# Editing a minibinder against a blue-light sensor

The target is a sensor of blue light using FAD (a BLUF protein) from Hymenobacter arizonensis, possibly just one domain of it.

Target sequence: MHHIVYSSRTIYPFNEADLKYLMNQWRAKNARLDVTGVLLYSEGDIMQVLEGPAAAVQGIFKTIAADVRHQAVIKLSDGPVQGRAFANWSMRFRAVDTDDFERFVQQTKAASQYGDTLAPLLEVFMAPEAW

Starting binder, 86 residues: MKKFSNEELIEMIEDFLNEVAKRFSEADGDIDPDELSDFKDLFDKAYELFAEAYSNPSISEEEMEKVEDLAFEFHKARREIRKALQ

Modelled complex:
Amino acid sequence: MHHIVYSSRTIYPFNEADLKYLMNQWRAKNARLDVTGVLLYSEGDIMQVLEGPAAAVQGIFKTIAADVRHQAVIKLSDGPVQGRAFANWSMRFRAVDTDDFERFVQQTKAASQYGDTLAPLLEVFMAPEAW
Amino acid sequence: MKKFSNEELIEMIEDFLNEVAKRFSEADGDIDPDELSDFKDLFDKAYELFAEAYSNPSISEEEMEKVEDLAFEFHKARREIRKALQ
Repeated sequence: MHHIVYSSRTIYPFNEADLKYLMNQWRAKNARLDVTGVLLYSEGDIMQVLEGPAAAVQGIFKTIAADVRHQAVIKLSDGPVQGRAFANWSMRFRAVDTDDFERFVQQTKAASQYGDTLAPLLEVFMAPEAW
Repeated sequence: MKKFSNEELIEMIEDFLNEVAKRFSEADGDIDPDELSDFKDLFDKAYELFAEAYSNPSISEEEMEKVEDLAFEFHKARREIRKALQ
């Protein structure tokens, strides 16, 4: 079992319909490849967590890194994991404010283990954004 | 303990969002502290239901897509409310 966390910036912010279409395509691909995870979105910035078989996770990341719709692809974390944190989620989407997005990126960079990034990421789905 | 069906959860979240939209339109860019407190309460109540939906292993992919759409609408609504406070 393997994980990759990466951030990127799209060439331009997606409109809502394009974003939904892209999410559905990625969700379907992830399900076929036994990959689970989450995606955070903020005004064209993306942070994605991928969990699954090593060949599948690495192949998906390679495709994303080559995609012309993505710029500034940065691998934040990459390595083996004992199990899935998001096993029931082929791809769960959450839009967040720019400040929250930057905080999650920095927390992921500072984390010594994949498990240390998980509780903040799960919490983002369970509570409203700060006011 | 399960309180509501998935369909009921989604309907209740939609009702909270409609109330937010209605109140924001009625405020017409003039949000006082009592109105802001009311918005925060509506968001808190909606996110109790979001937490229940995200935690439910029996929720369908179609139902979860609706939940995600509603969460995005709350994200956009919060952004608009914050703009009006500035």

The site spans a target strand around Arg92 and Phe93, a helix bearing Glu16, Lys20 and Arg27, and the tail ending in Trp131. The binder faces it with its second helix (around positions 36 to 55) and third helix (around 61 to 82).

All structures and outcomes here are computed predictions, untested by experiment. Each design is built on and compared with the best so far, called the reference. Edited residues always belong to the binder.

## Serine in place of Lys40, aspartate in place of Tyr54 and Met64

Lys40 rests on target Trp131, Tyr54 on target Trp89, Phe125 and Met126, and Met64 on target Arg92.

The predicted effect on affinity is strongly detrimental, and no reliable complex emerges. A small, charged aspartate probably suits the hydrophobic patch under position 54 poorly.

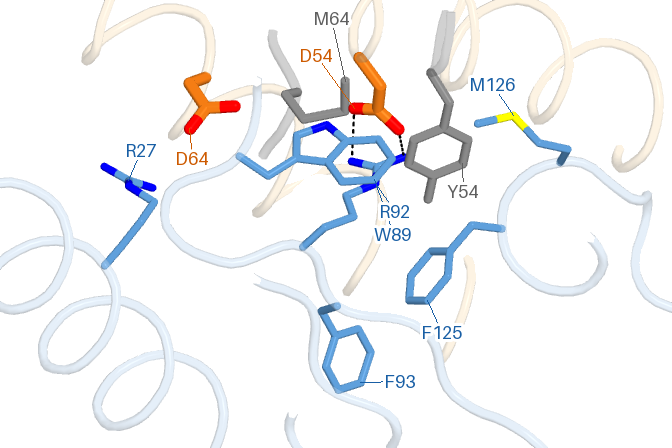
Aspartates at 54 and 64 near target Trp89, Arg92 and Phe125, with old side chains gray, new ones orange and target residues blue. In every panel, a dashed line is a polar contact in that particular model; the description keeps to bonds found in a majority of the models.

## Proline in place of Tyr47, arginine in place of Tyr54, glycine in place of Glu61, glutamine in place of Ile81

Tyr47 hydrogen-bonds to target Arg94, and Tyr54 covers the hydrophobic patch. Glu61 forms salt bridges with target Arg27 and Arg92, while Ile81 touches target Trp131.

The modelled interaction loses much of its strength, leaving no dependable pose. Proline and glycine both tend to destabilize helices, which may compound the lost contacts.

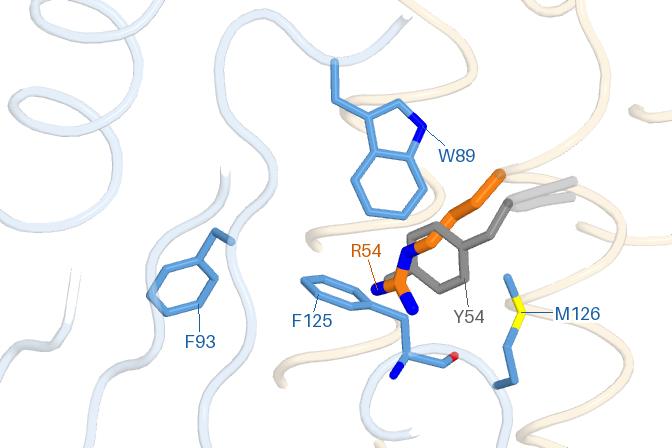
Arginine in place of Tyr54, overlaid on the reference pose near target Trp89, Phe125 and Met126.

## Serine in place of Tyr47, glutamine in place of Glu65, methionine in place of Asp69, lysine in place of Arg78

Tyr47 lies against target Arg94, Ala127 and Pro128. The others form salt bridges: Glu65 with target Arg27, Asp69 with target Lys20, and Arg78 with target Asp97 and Glu129.

The model expects binding to rise, and this design becomes the reference. Ser47 meets target Pro128 and Glu129, Gln65 stays against Arg27, and Lys78 keeps the Asp97 bridge. Met69 settles on target Glu16, Leu19 and Lys20, where nonpolar packing may be worth more than an exposed salt bridge.

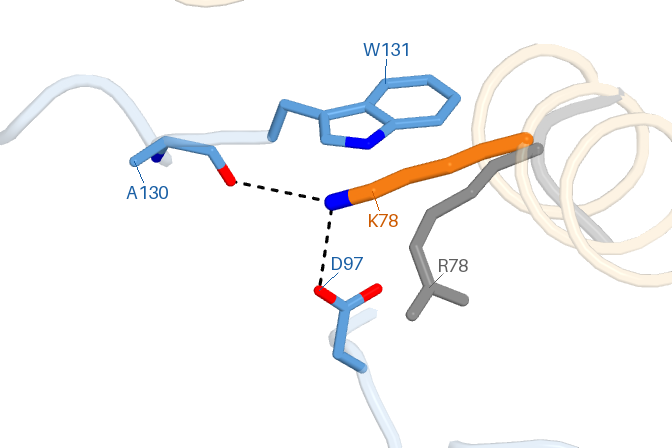
Lysine in place of Arg78 near target Asp97 and Trp131, with the old binder overlaid on the new pose.

## Leucine in place of Ala51 and Glu68, isoleucine in place of Arg82

Ala51 sits against target Ala127 and Pro128. Glu68 bridges target Arg27 and Arg92 and hydrogen-bonds to the target's Phe93 backbone. Arg82 pairs with target Asp97.

Predicted affinity suffers badly, and the binder finds no convincing placement. Nonpolar side chains cannot replace those polar bonds, a plausible cause.

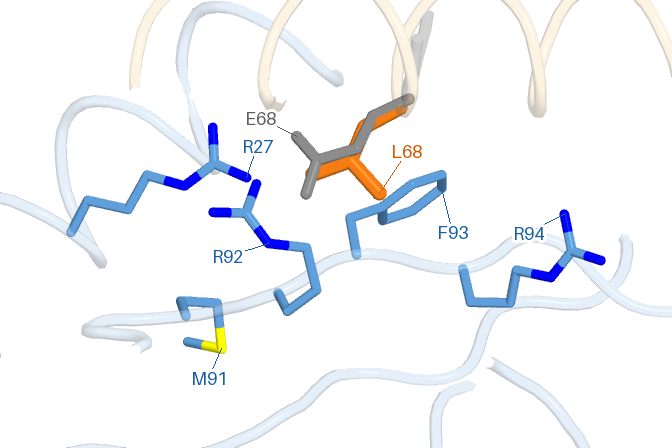
Leucine in place of Glu68, overlaid on the reference pose near target Arg27, Arg92 and Phe93.

## Asparagine in place of Phe43, histidine in place of Ser55, tyrosine in place of Glu61, leucine in place of Phe72

Phe43 leans on target Trp131, Ser55 grazes target Met126, and Glu61 pairs with target Arg27 and Arg92. Phe72 occupies a pocket lined by target Phe14, Leu19, Tyr41 and Phe93.

The computed interaction is far weaker than the reference's, with no trustworthy pose. Several separate contacts change together, so none can be singled out.

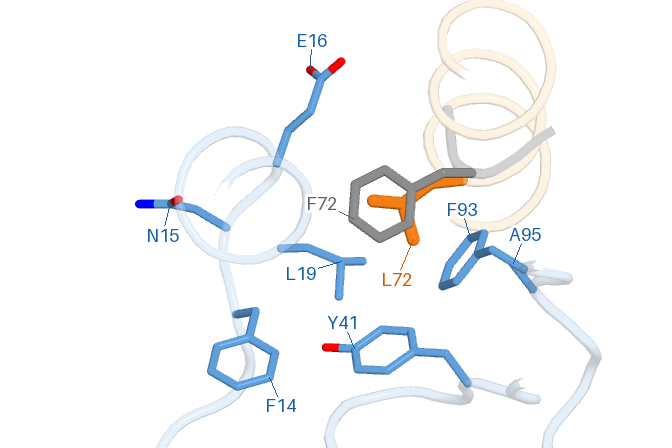
Leucine in place of Phe72 among target Leu19, Tyr41 and Phe93.

## Tryptophan in place of Met64 and Phe72, aspartate in place of Arg82

Met64 touches target Arg92, Phe72 fills the pocket, and Arg82 pairs with target Asp97.

The model expects binding to fall steeply and cannot place the binder reliably. Tryptophan may overfill the pocket, and Asp82 would face a like charge.

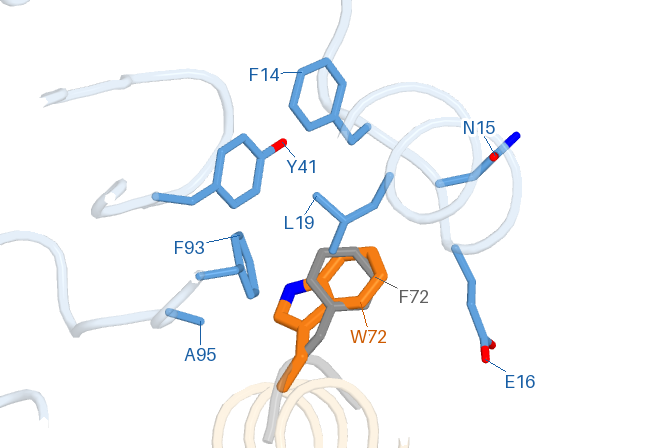
Tryptophan in place of Phe72 among target Phe14, Leu19 and Tyr41.

## Serine in place of Asp44, leucine in place of Phe50 and Phe72, valine in place of Arg79

Asp44 skims the target's tail, and Phe50 brushes target Arg94. Phe72 sits in the pocket, while Arg79 forms a salt bridge with target Glu43.

The predicted effect on affinity is beneficial, making this the reference. Leu72 stays in the pocket and reaches target Ala95, Val79 lies against Glu43, and the binder's His75 gains hydrogen bonds to Glu43. Smaller side chains may let the third helix seat better. Leu72 also appears in an earlier, much poorer design, so the accompanying edits matter.

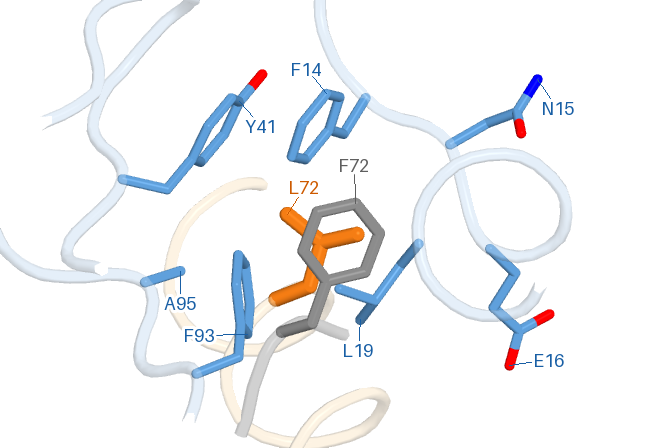
Leucine in place of Phe72 among target Leu19, Tyr41 and Ala95.

## Valine in place of Leu36, glycine in place of Ser55, leucine in place of Glu68, phenylalanine in place of Leu72

Leu36 and Ser55 lightly touch target Trp131 and Met126, respectively. Glu68 holds target Arg27, Arg92 and the Phe93 backbone, and Leu72 occupies the pocket.

The modelled interaction weakens greatly, and the pose becomes uncertain. Losing Glu68 is again a likely contributor.

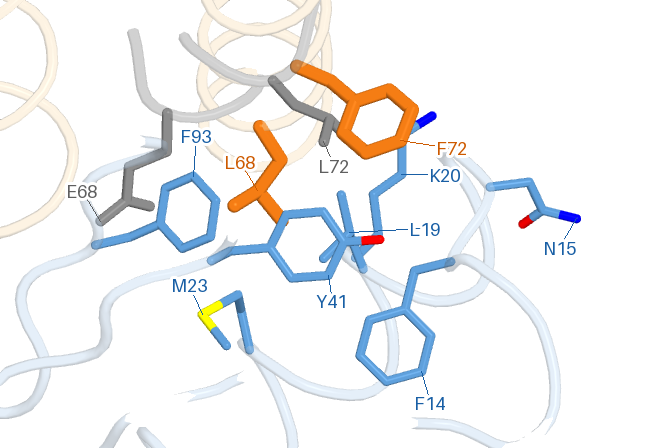
Phenylalanine at 72 and leucine at 68 near target Leu19, Met23 and Phe93.

## Arginine in place of Lys40, Ala71 and Ile81, glutamine in place of Leu50

Lys40 and Ile81 contact target Trp131. Leu50 and Ala71 lie at the edge of target Arg94.

The model expects a large fall in binding and offers no firm pose. Arg71 could crowd and repel Arg94, and polar residues at 50 and 81 might loosen the binder's own packing.

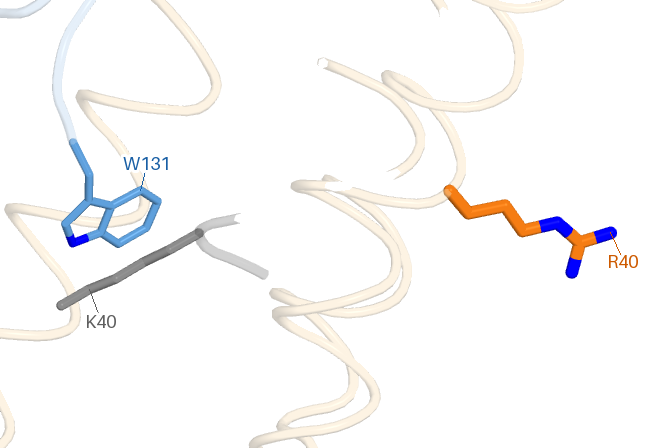
Arginine in place of Lys40, overlaid on the reference pose beside target Trp131.

## Aspartate in place of Glu48, arginine in place of Ser55 and Phe74

Glu48 rests on target Pro128. Ser55 and Phe74 only just reach target Met126 and Glu129, respectively.

Predicted affinity benefits, and this design takes over as the reference. Arg55 forms a salt bridge with target Glu123 and lies on Met126. Arg74 pairs with Glu129 and hydrogen-bonds to the target's Trp131 backbone, while Asp48 largely withdraws from Pro128. Long, positive side chains appear to suit this acidic tail.

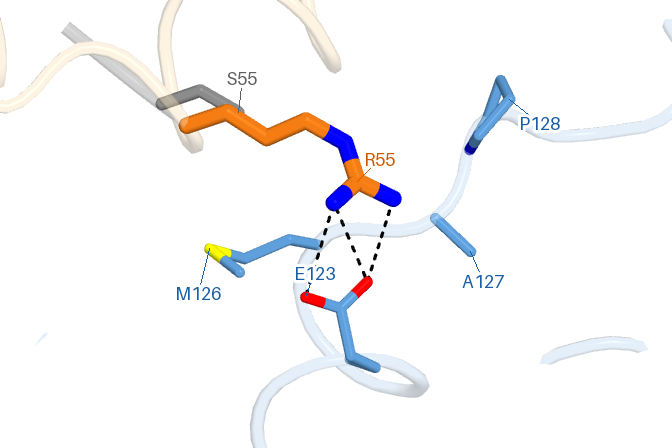
Arginine in place of Ser55 beside target Glu123 and Met126.

## Leucine in place of Lys40 and Arg55, asparagine in place of His75, glutamate in place of Arg82

Lys40 touches target Trp131, while Arg55 and Arg82 pair with target Glu123 and Asp97, respectively. His75 nestles against target Tyr41, Ser42 and Ala95, hydrogen-bonding to the target backbone at Glu43 and Val96.

The computed interaction loses a great deal of strength, and no credible complex results. Lost salt bridges, repulsion from Asp97 and a shorter reach at 75 could all contribute.

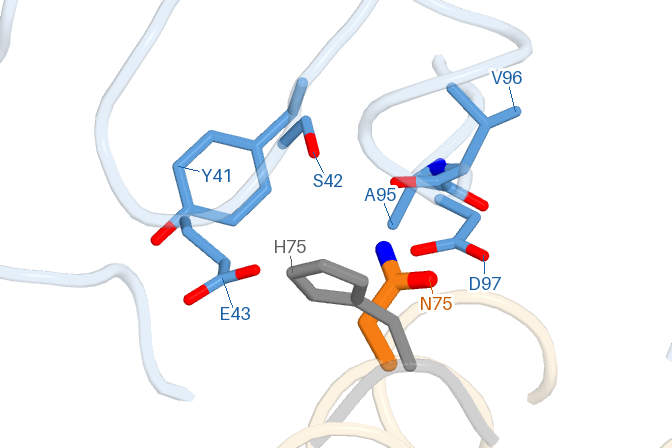
Asparagine in place of His75, overlaid on the reference pose near target Tyr41, Glu43 and Val96.

## Leucine in place of Lys40, glutamine in place of Phe43, aspartate in place of Glu61, threonine in place of Gln65

Lys40 and Phe43 lie on target Trp131. Glu61 bridges target Arg27 and Arg92, and Gln65 touches Arg27.

The model expects binding to fall. Leu40 and Gln43 still meet Trp131, and Thr65 hydrogen-bonds to Arg27. Asp61, perhaps too short, makes neither salt bridge, and the binder's Glu68 also loses Arg92.

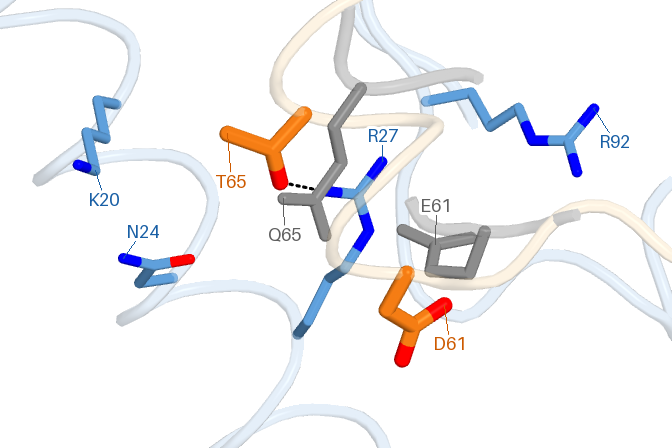
Threonine at 65 and aspartate at 61 near target Lys20, Arg27 and Arg92.

## Glutamate in place of Ser58, glycine in place of Ala71, arginine in place of Glu73

Ser58, in a loop, and Glu73 have no lasting target contact. Ala71 grazes target Ala95.

Little effect on affinity is expected, and the reference stays. Arg73 only brushes target Glu16, and the other two positions remain peripheral, which probably explains the tolerance.

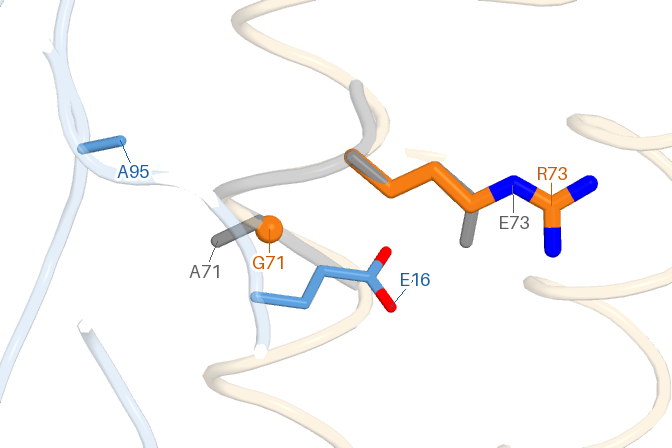
Glycine at 71 and arginine at 73 near target Ala95 and Glu16.

## Glutamate in place of Lys40, phenylalanine in place of Tyr54, aspartate in place of Glu61, alanine in place of Glu68

Lys40 contacts target Trp131. Tyr54 lies across target Arg92, Arg94, Phe125 and Met126, and both glutamates bridge target Arg27 and Arg92. Tyr54 and Glu68 each hydrogen-bond to the target's Phe93 backbone.

The modelled interaction is much weaker, with no settled pose. Asp61 retains a pose in an earlier design, so suspicion falls mainly on losing the tyrosine hydroxyl and Glu68's carboxylate.

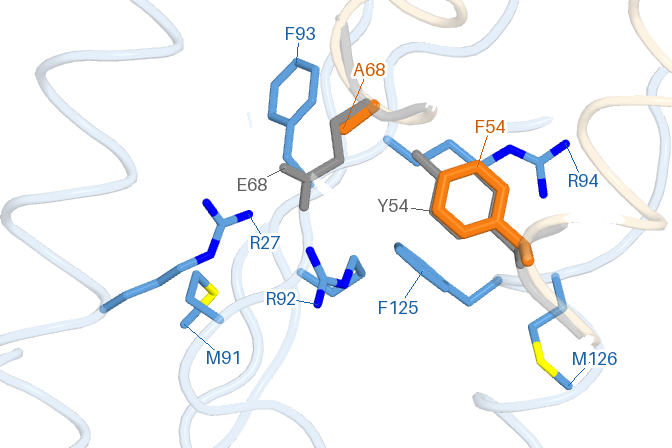
Phenylalanine at 54 and alanine at 68, overlaid on the reference pose near target Arg92 and Phe93.

## Phenylalanine in place of Lys40, tyrosine in place of Glu61 and Lys76, aspartate in place of Met64

Lys40 touches target Trp131, and Met64 touches target Arg92. Glu61 pairs with target Arg27 and Arg92, and Lys76 with target Glu16.

The model expects binding to drop sharply. The binder shifts, with Asp64 taking over the arginine bridges and Tyr76 lying against target Asn15, Glu16 and Leu19. The binder's Tyr54 loses target Phe125 and its bond to Phe93, so the new contacts may come at the cost of better ones.

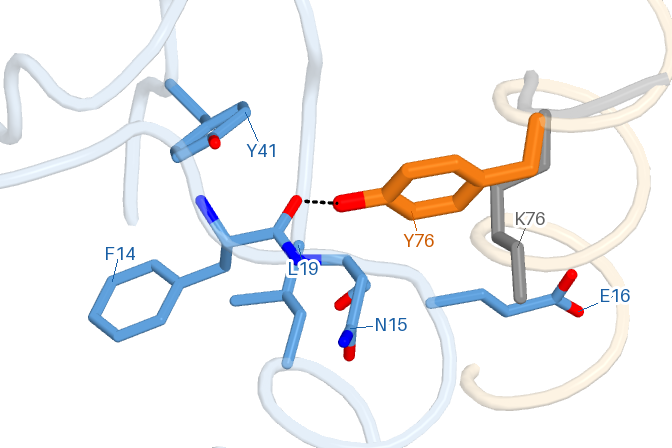
Tyrosine in place of Lys76 near target Asn15, Glu16 and Leu19, with the old binder overlaid on the new pose.

## Alanine in place of Ser37, glutamate in place of Gln65, lysine in place of Arg82

Ser37 makes no regular target contact, Gln65 touches target Arg27, and Arg82 pairs with target Asp97.

Predicted affinity is essentially unchanged, so the reference stands. Lys82 preserves the salt bridge, suggesting that either positive residue serves. Glu65 adds a bridge to Arg27 without evident net gain.

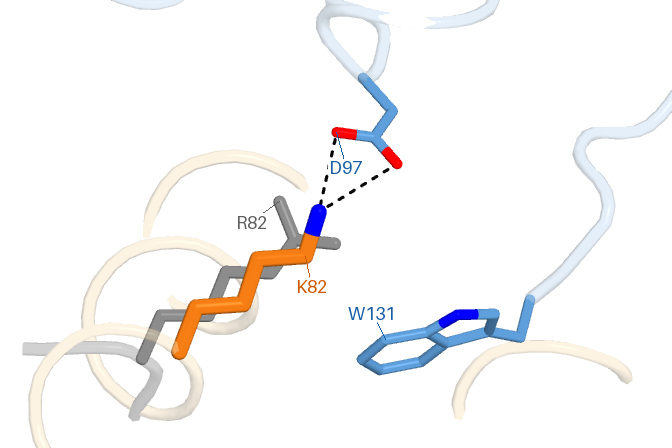
Lysine in place of Arg82 beside target Asp97 and Trp131.

## Tyrosine in place of Glu68, threonine in place of Arg74, glutamate in place of Lys78

Glu68 bridges target Arg27 and Arg92. Arg74 pairs with target Glu129, and Lys78 with target Asp97.

The computed interaction falls far below the reference's, without a reliable pose. All three edits remove complementary charges, and Glu78 probably repels Asp97.

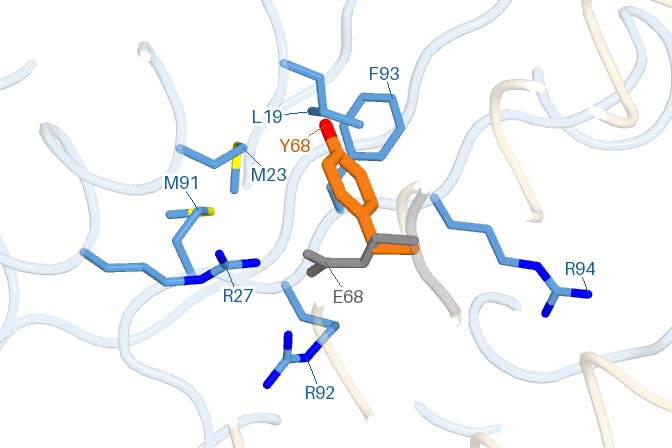
Tyrosine in place of Glu68, overlaid on the reference pose near target Arg27, Arg92 and Phe93.

## Valine in place of Leu50, asparagine in place of Ala51, phenylalanine in place of Leu72

Leu50 brushes target Arg94, Ala51 rests on target Pro128, and Leu72 sits in the pocket.

The model expects binding to decline. Yet Asn51 adds a hydrogen bond to Arg94, and Phe72 still fills the pocket, so the contacts do not explain the loss.

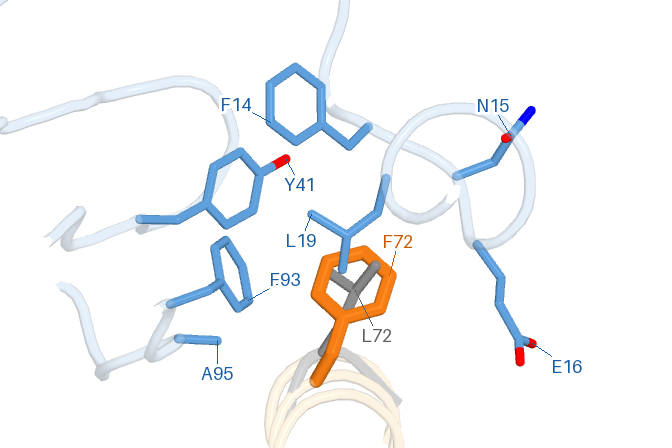
Phenylalanine in place of Leu72 among target Leu19, Tyr41 and Phe93.

## The best design and what the target wants

The best design is the one that introduces Asp48, Arg55 and Arg74. It also carries Ser47, Gln65, Met69 and Lys78, along with Ser44, Leu50, Leu72 and Val79. It is predicted to bind far better than the start, with a confidently modelled interface.

Final sequence: MKKFSNEELIEMIEDFLNEVAKRFSEADGDIDPDELSDFKDLFSKASDLLAEAYRNPSISEEEMQKVEMLALERHKAKVEIRKALQ

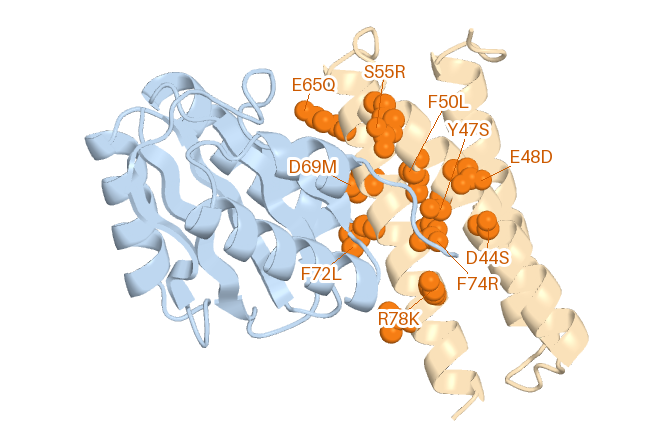
The whole final complex, with the target pale blue, the binder pale orange and side chains changed from the start as orange spheres.

Because the edits come in groups, lessons about single positions are inferences. At the center, the predictions favor Tyr54 and Glu68, which both bond to the target's Phe93 backbone; every design replacing either fares far worse. They also favor glutamate at 61, long enough to reach target Arg27 and Arg92.

Along the third helix, they favor methionine at 69 and leucine at 72 against the nonpolar surface around target Leu19, with His75 reaching the target backbone. Positive side chains suit 55, 74, 76, 78 and 82, facing the target's acidic Glu123, Glu129, Glu16 and Asp97.

The predictions argue against acidic residues near target Asp97, tryptophan in the pocket, helix-breaking proline, and new contacts that displace Tyr54.